The target is Activator of Hsp90 ATPase homologue 1/2-like C-terminal domain-containing protein, from Alphaproteobacteria.

Target sequence: MANFETLILERDIACAPEHLFHVLTDRELRQKWSAPNDESVVTIEEYDCRAGGREETRCGPKEAPEFNTASLFHIVTPDFLSFTETLVVGGQIISISLCGHEISKSGTGSRLRVTLQITSIIGPDLFKDYRNGWSAALDNLSALAAGHGHSSQVVHFDHT

Starting binder sequence: MNFWSKMLIRVIARFGLSPEQEEELKALEKELEDLEKNGGTSSEYAKLFKKMIALFIKIIEQNR

In silico complex, binder last:
């Protein structure tokens, strides 16, 4: 029996919206922030981040990345990214999701809202894995974007 | 380390298991618990994860 859940995660991020979009969508940066911990790897094997484009990844433990994702991008604009994704292990689809990323200006930085509409075919406990994995990924994203954004370059401190 | 292993265990548990496969899964879960308690290496976790994948593939093939 399939289970359905919507997860919403939000972060205020200390960088300009255009830099946040870059960190979200750059192939190499995306590989870095999407791994949930230091013992994990995400390797993007196909990547065409535009409407109608595809993404394929391998992910899992560094020495055994046996999970795969396959995604189709539907909307790619500077403030909104939407894609569908399948998660696969052992040749079996275990979940399908519609993912949205909304970027807005928030003070001198940005706000990111991630919405995941997930179908699990292996029961409801998978939603905890999604929440924990994406929460860790967004913490990584926030640190990476702030480290590569305005604060990391130290060109101008925001006094306002 | 155990993020992927715990997810894979949940995946395996959703398939119909023979009594032998149930015992095999229990042994793998115990091995994971021991690694977590004793501070296993990345290589040890990867080896365990591959055993779980092998079990899963066997279950899929038997349930075809």
């Amino acid at each position: 029996m399939a289970n359905f859940e919507t997860l919403i995660l939000e972060r205020d991020i200390a960088c300009a919206p255009e830099h946040l979009f870059h960190v979200l969508t750059d192939r190499e940066l995306r590989q870095k922030w999407s791994a949930p911990n230091d013992e994990s790897v995400v390797t993007i094997e196909e990547y065409d981040c535009r409407a109608g484009g595809r993404e394929e990844t391998r992910c899992g433990p560094k020495e055994a990345p046996e999970f795969n994702t396959a995604s189709l991008f539907h909307i790619v604009t500077p403030d909104f990214l939407s894609f569908t994704e399948t998660l696969v292990v052992g040749g079996q689809i275990i979940s399908i999701s519609l993912c949205g990323h909304e970027i807005s200006k928030s003070g001198t930085g940005s706000r990111l809202r991630v919405t995941l509409q997930i179908t699990s075919i292996i029961g409801p406990d998978l939603f905890k894995d999604y929440r924990n994995g994406w929460s860790a990924a967004l913490d990584n994203l926030s640190a990476l974007a702030a480290g590569h954004g305005h604060s990391s370059q130290v060109v101008h401190f925001d006094h306002t | 380390m155990n993020f992927w292993s715990k997810m894979l265990i949940r995946v395996i548990a959703r398939f119909g298991l023979s009594p032998e496969q149930e015992e095999e899964l229990k042994a793998l879960e115990k091995e994971l618990e021991d690694l977590e308690k004793n501070g296993g290496t990345s290589s040890e976790y990867a080896k365990l994860f591959k055993k779980m994948i092998a079990l899963f593939i066997k279950i899929i093939e038997q349930n075809r």

All structures and binding effects described here are computed, not measured.

## Round 1: Positions 49, 50 and 60

For predicted binding, mutating the binder's Phe49 to Asn, Lys50 to Arg and Ile60 to Gly is highly detrimental. In the starting design, the first parent, Phe49 lies against target Pro61, Ala64, Glu66 and Phe67, Lys50 against target Ala64, and Ile60 against target Gln92. The variant cannot be placed reliably, so its contacts are unknown. Losing the aromatic ring is a plausible cause, although glycine may also weaken the third helix.

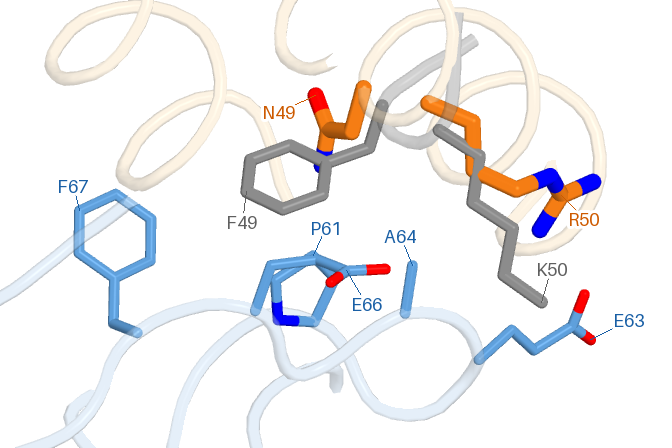
Phe49 to Asn and Lys50 to Arg, with old side chains in gray, new ones in orange, and target residues including Pro61, Ala64 and Phe67 in blue. Dashes in these pictures mark polar contacts in a single prediction; some don't hold up in repeat predictions, and the text doesn't count them.

## Round 2: Positions 3 and 4

With Phe3 to Ile and Trp4 to Tyr, the binder's modelled hold on the target loosens. Ile3 keeps target Pro36 but exchanges Asp129 and Gly133 for Asn132. Tyr4 occupies the same target pocket as tryptophan, formed by Pro36, Ser40, Cys59, Gly60, Pro61 and Phe67, without the hydrogen bond to Ser40. Either loss could be responsible.

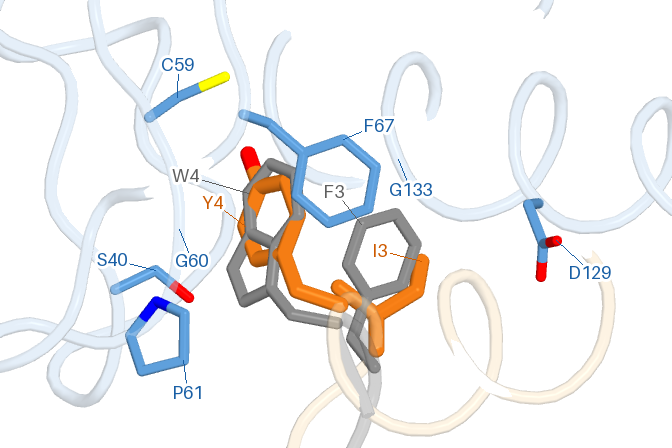
Trp4 to Tyr and Phe3 to Ile, with target Ser40, Pro61, Phe67, Asp129 and Gly133.

## Round 3: Positions 1, 4 and 49

The variant carrying Met1 to Tyr, Trp4 to Thr and Phe49 to Trp is predicted to bind worse. Tyr1 lets go of target Glu39, Thr4 leaves the pocket and only grazes target Asp129, and Trp49 retains just target Pro61. The binder shifts, and its Phe3 loses target Pro36 and Gly133. Threonine is probably too small to anchor the first helix, though the bulkier Trp49 may contribute.

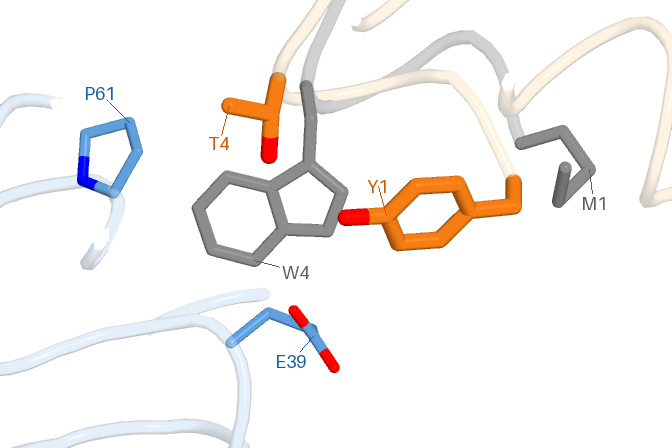
Trp4 to Thr and Met1 to Tyr, with target Glu39 and Pro61 and the old binder overlaid on the new pose.

## Round 4: Positions 6, 14 and 60

For computed binding, the combination of Lys6 to Ala, Arg14 to Ser and Ile60 to Val is beneficial, and this variant becomes the parent. Ser14 still rests on target Ile122, without arginine's hydrogen bond to its backbone. Val60 keeps target Gln92, position 6 makes no lasting contact in either form, and binder Leu8 eases away from target Val89. These contacts do not explain the gain; alanine's preference for helices is one possibility.

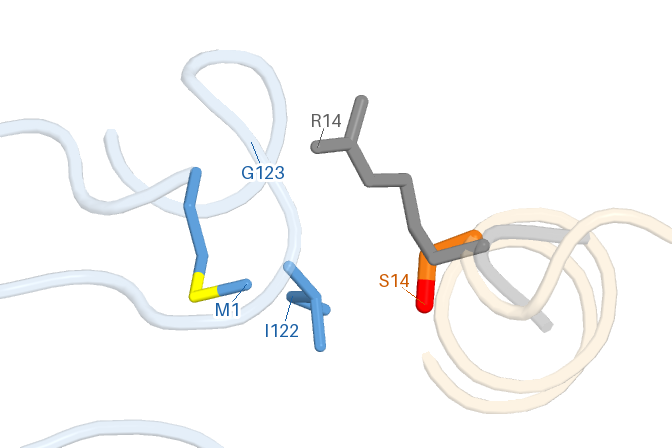
Arg14 to Ser, with target Met1, Ile122 and Gly123.

## Round 5: Positions 8, 10 and 15

With Leu8 to Met, Arg10 to Tyr and Phe15 to Leu, the predicted hold loosens greatly. Met8 settles onto target Val89, while Tyr10 stays on target Asp125 but cannot keep arginine's salt bridge to Asp129. Leu15 loses a faint contact with target Gln92, and binder Phe49 parts from target Ala64. The salt bridge is the most visible loss, but its share of the damage is not isolated.

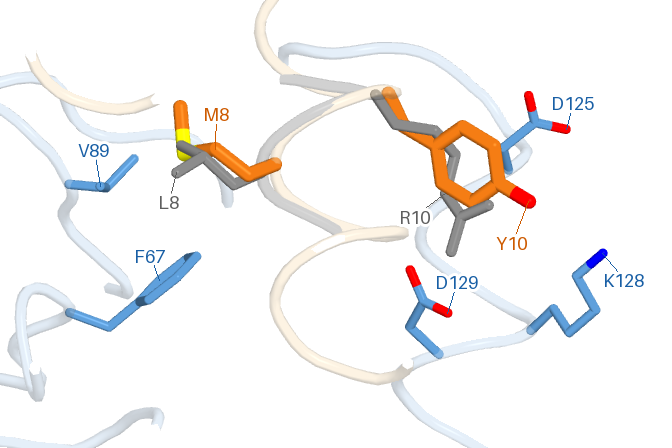
Arg10 to Tyr and Leu8 to Met, with target Phe67, Val89, Asp125 and Asp129.

## Round 6: Positions 8 and 15

The variant with Leu8 to Phe and Phe15 to Leu is expected to bind far worse. Phe8 presses on target Phe67 and Val89, which leucine only brushes, while binder Val11 loses Val89. The larger ring may be crowding its neighbour. Leu15 again leaves target Gln92, and its presence in both this setback and the last suggests that Phe15 matters, perhaps within the binder's own fold.

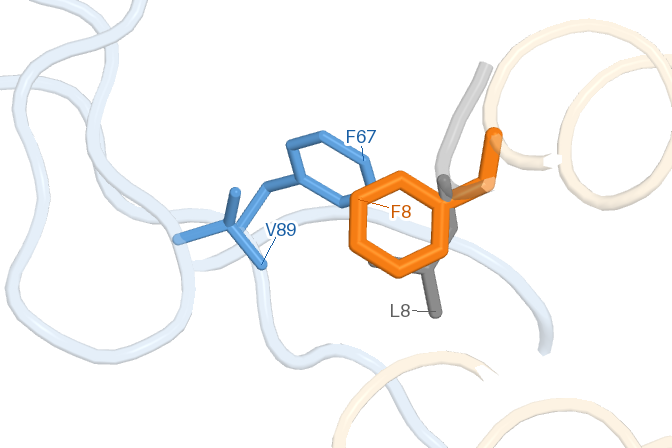
Leu8 to Phe, with target Phe67 and Val89.

## Round 7: Positions 14 and 57

For predicted binding, Ser14 to Trp together with Ile57 to Thr is neutral, and the parent stays. Trp14 keeps target Ile122 and extends to Gly123, whereas Thr57 gives up a slight touch on target Gly90. The changes may offset each other, or both may be unimportant.

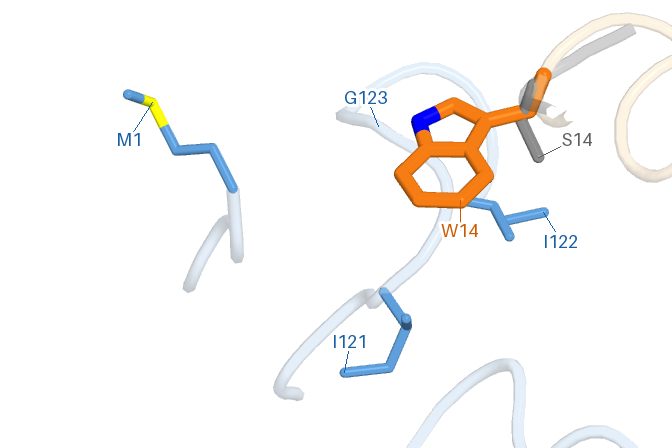
Ser14 to Trp, with target Ile121, Ile122 and Gly123.

## Round 8: Positions 56 and 57

With Phe56 to Gln and Ile57 to Trp, the computed hold weakens sharply. Phe56 covers target Val89, Gly90 and Gln92; glutamine replaces that packing with a hydrogen bond to the Val89 backbone. Closer contacts from Trp57 to target Gly90 and from binder Leu8 to Val89 do not compensate. A hydrogen bond that must compete with water is probably a poor return for a buried aromatic face.

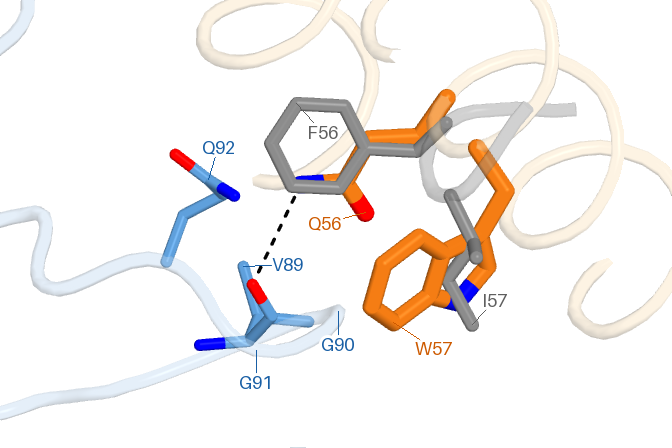
Phe56 to Gln and Ile57 to Trp, with target Val89, Gly90 and Gln92.

## Round 9: Positions 10 and 56

The variant combining Arg10 to Ser and Phe56 to Gln binds worse in the prediction. Ser10 loses the salt bridge to target Asp129 and only skims Ile122 and Asp125. Gln56 again bonds to the backbone of target Val89 and this time lies against Val89 and Gly90, but still misses Gln92. Added packing by binder Met7 on target Ile94 may soften the loss.

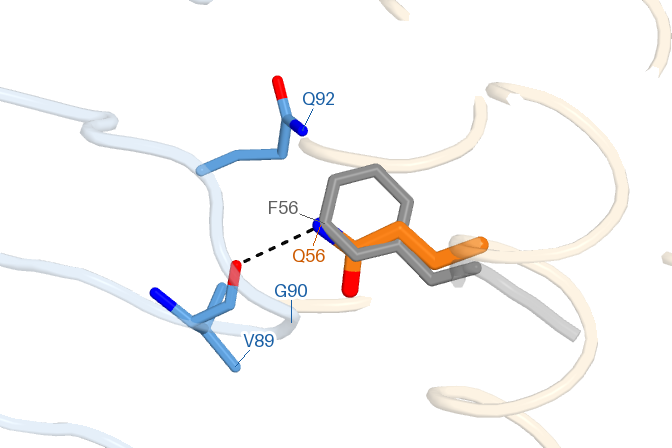
Phe56 to Gln, with target Val89, Gly90 and Gln92.

## Round 10: Positions 46 and 60

For modelled binding, Ala46 to Ser with Val60 to Ile is detrimental. Ser46 sits against target Glu63 as alanine does, and the restored Ile60 touches target Gly90 as well as Gln92. The contacts offer no clear reason for the decline. Serine's lower helix propensity could matter, and a preference for valine at position 60 would agree with round 4.

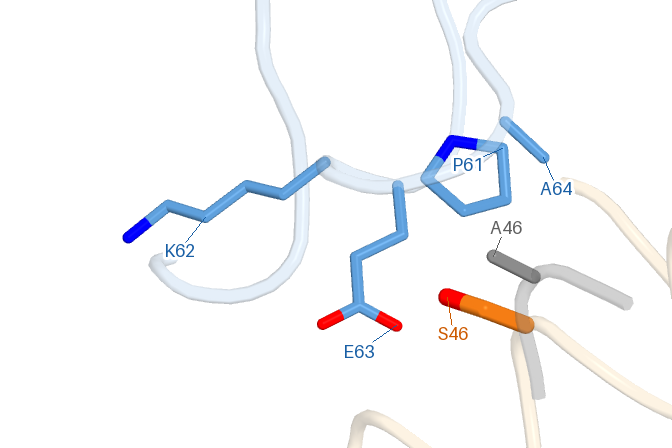
Ala46 to Ser, with target Pro61, Lys62, Glu63 and Ala64.

## Round 11: Positions 4 and 43

With Trp4 to Tyr and Ser43 to Arg, the predicted hold is essentially unchanged, and the parent is retained. Tyr4 again fills the pocket without bonding to target Ser40, and binder Leu8 draws closer to target Phe67 and Val89. Arg43, like serine, hardly reaches target Glu63. Tyrosine thus seems an acceptable ring here, which points to Phe3 to Ile as the likelier cost in round 2.

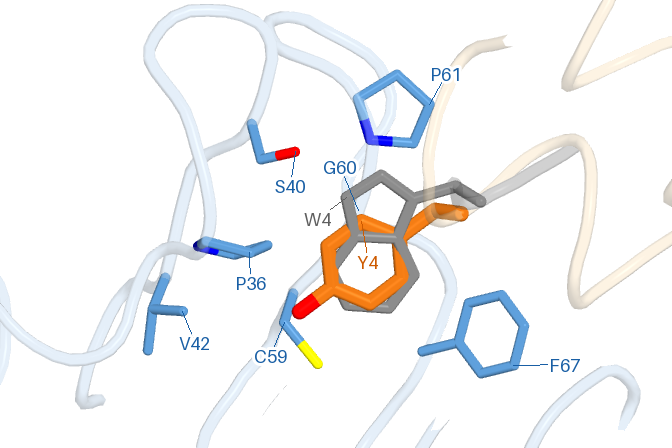
Trp4 to Tyr, with target Pro36, Ser40, Cys59, Pro61 and Phe67.

## Round 12: Positions 1, 42 and 56

The variant with Met1 to Val, Ser42 to Arg and Phe56 to Tyr is predicted to bind much worse. Val1 loses the parent's contact with target Pro61. Arg42 lies against target Lys62 and Glu63, which serine scarcely meets, bringing positive charge close to the lysine. Tyr56 preserves the ring's contacts and adds a hydrogen bond to the backbone of target Val89. Charge repulsion is a reasonable suspect, though burying the new hydroxyl may also be costly.

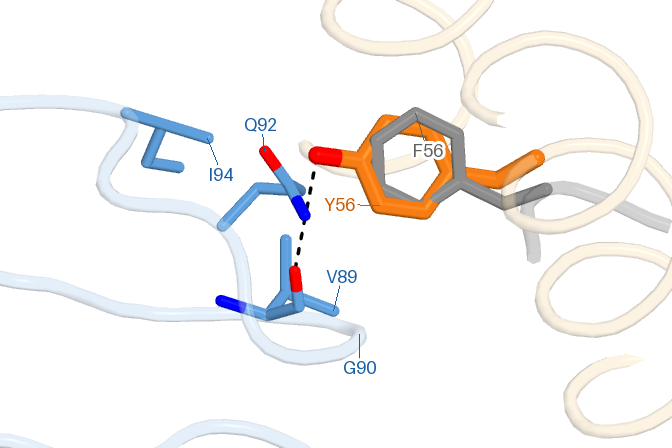
Phe56 to Tyr, with target Val89, Gly90, Gln92 and Ile94.

## Round 13: Positions 42 and 45

For predicted binding, Ser42 to Asp with Tyr45 to Phe is beneficial, and both mutations pass into the parent. Asp42 turns a glancing touch on target Lys62 into close contact, plausibly aided by their opposite charges despite nearby target Glu63. Position 45 stays off the target, so any effect there is probably indirect. Binder Trp4 also gains a hydrogen bond to the backbone of target Gly60.

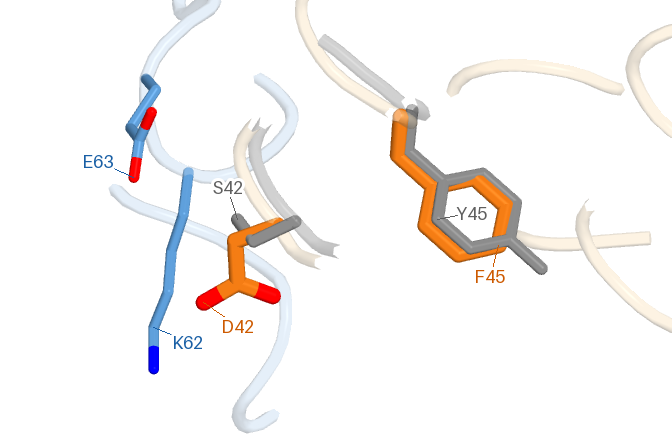
Ser42 to Asp and Tyr45 to Phe, with target Lys62 and Glu63.

## Round 14: Positions 5 and 53

With Ser5 to Phe and Ile53 to Val, the modelled hold tightens, giving a new parent. Phe5 lightly touches target Pro61, where serine has no stable contact, and Val53 keeps isoleucine's place on target Glu66. Binder Lys50 now also meets Glu66, and binder Ile57 closes onto target Gly90. The smaller valine may let the third helix seat more snugly, but neither mutation is tested alone.

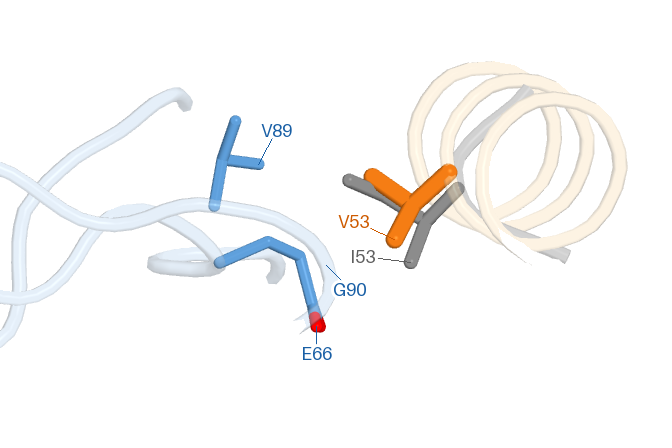
Ile53 to Val, with target Glu66, Val89 and Gly90.

## Round 15: Positions 4 and 56

The variant bearing Trp4 to Ile and Phe56 to Gln is computed to bind far worse. Ile4 keeps target Gly60, Pro61 and Phe67 but loses Pro36, Ser40 and Cys59, along with tryptophan's hydrogen bonds. Gln56 bonds to the backbone of target Val89 while leaving Gly90 and Gln92. Removing rings from both helices apparently outweighs a new salt bridge between binder Arg10 and target Asp125.

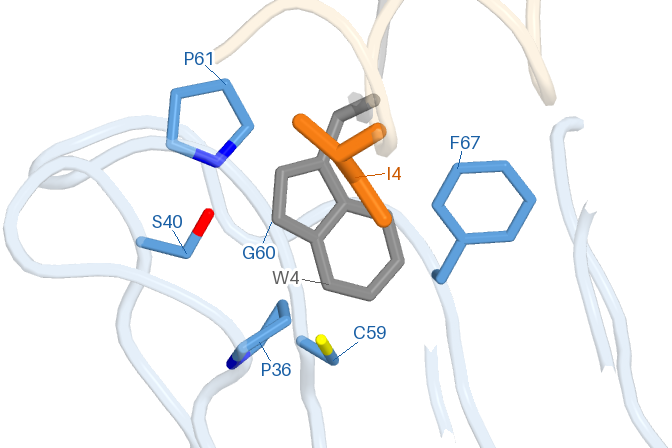
Trp4 to Ile, with target Pro36, Ser40, Cys59, Gly60, Pro61 and Phe67.

## Round 16: Positions 42 and 49

For expected binding, Asp42 to Ile with Phe49 to Arg is detrimental. Ile42 loses target Lys62. Arg49 abandons the ring's seat on target Pro61, Ala64, Glu66 and Phe67 to form salt bridges with Glu39 and Glu63. The binder moves, and its Trp4 loses target Pro36, Cys59 and the bond to Gly60. The new charge pairs seem to come at the expense of better packing.

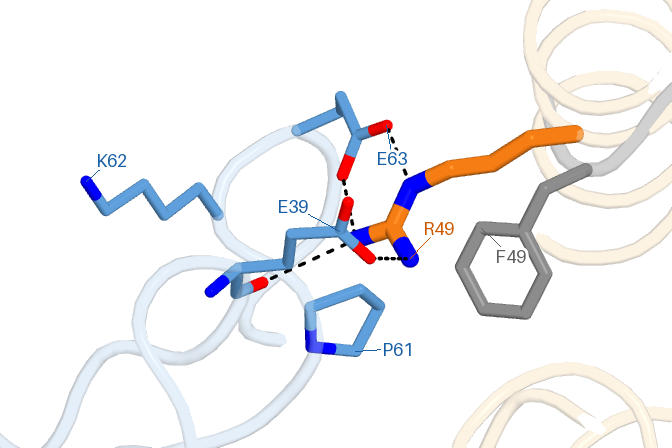
Phe49 to Arg, with target Glu39, Pro61 and Glu63 and the old binder overlaid on the new pose.

## Round 17: Positions 10 and 43

With Arg10 to Asp and Ser43 to Lys, the predicted hold stays about the same, and neither mutation is kept. Asp10 trades the salt bridge with target Asp129 for one with Lys128, while lying near the like charges of Asp125 and Asp129. Lys43 replaces a hydrogen bond to target Glu63 with a salt bridge. The mixed charges facing position 10 may accommodate either sign, or Lys43 may be masking a loss.

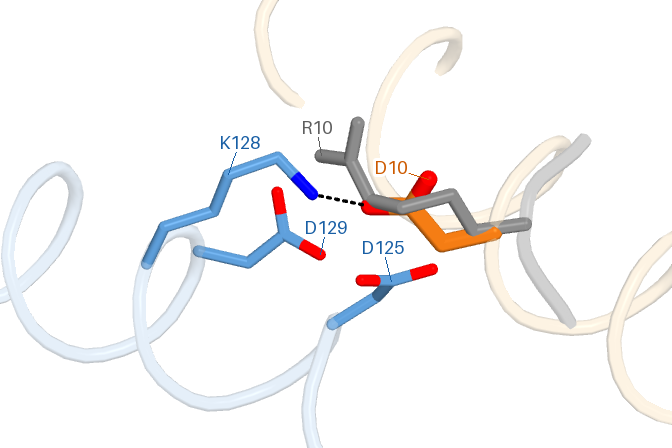
Arg10 to Asp, with target Asp125, Lys128 and Asp129.

## Round 18: Positions 8 and 50

The variant with Leu8 to Arg and Lys50 to Arg is predicted to bind far worse. In the parent, Leu8 rests on target Phe67, while Lys50 lies along target Ala64 and Glu66 and bonds to the Glu63 backbone. No dependable arrangement emerges for the variant. A charge in Leu8's nonpolar setting is a likely problem, but Lys50 to Arg also appears in round 1, where the binder likewise cannot be placed.

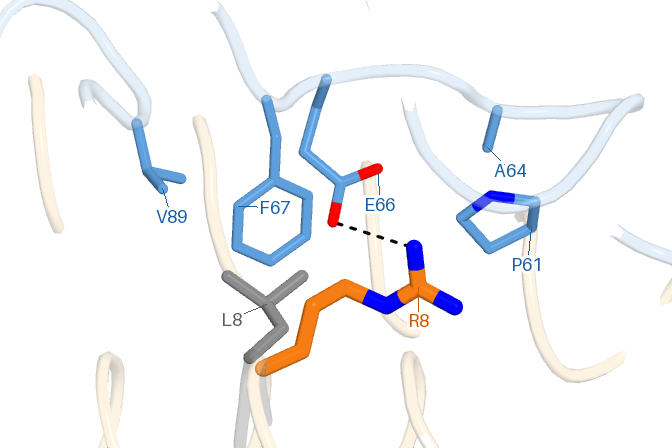
Leu8 to Arg, with target Pro61, Glu66, Phe67 and Val89.

## The final design and what the target favors

The best design is the parent established in round 14. It carries Ser5 to Phe, Lys6 to Ala, Arg14 to Ser, Ser42 to Asp, Tyr45 to Phe, Ile53 to Val and Ile60 to Val. Its interface is modelled with confidence, and it is predicted to bind far better than the starting design.

Final binder sequence: MNFWFAMLIRVIASFGLSPEQEEELKALEKELEDLEKNGGTDSEFAKLFKKMVALFIKIVEQNR

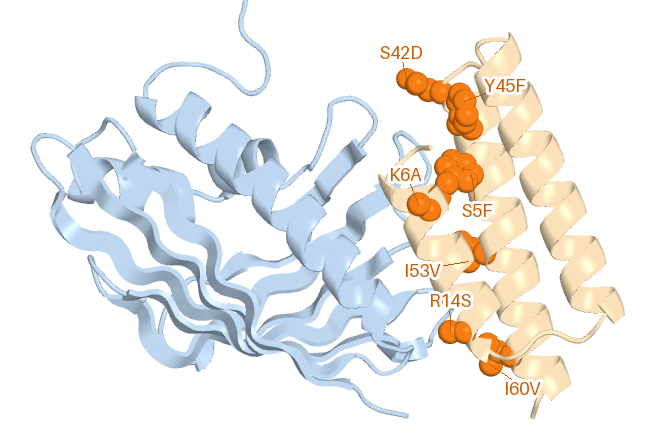
The final complex, with the target in pale blue, the binder in pale orange and side chains that differ from the start as orange spheres.

Because mutations always come in groups, preferences at single positions are inferences. The predictions favor an interface carried by aromatic rings on the binder's first and third helices. Position 4 needs a large ring in the target pocket around Pro36, Ser40, Pro61 and Phe67: tryptophan adds hydrogen bonds, and tyrosine appears tolerated. Phenylalanine is favored at position 3 against target Pro36 and Gly133, at 49 against target Pro61, Ala64 and Phe67, and at 56 against target Val89, Gly90 and Gln92. Between these rings, binder Met7, Leu8 and Val11 cover the target's nonpolar Phe67, Val89, Ile94, Ile122 and Leu126.

Around this core, the predictions favor compact side chains, with alanine at 46 and valine at 53 and 60, while serine suffices at 14. Aspartate at 42 suits target Lys62, and positions 10 and 43 appear more permissive. The changes to avoid are replacing the core rings with smaller or polar groups, adding bulk or charge at 8, introducing arginine at 42 or 50, and exchanging Phe15 for leucine. In these models, a new hydrogen bond or salt bridge does not make up for lost aromatic packing.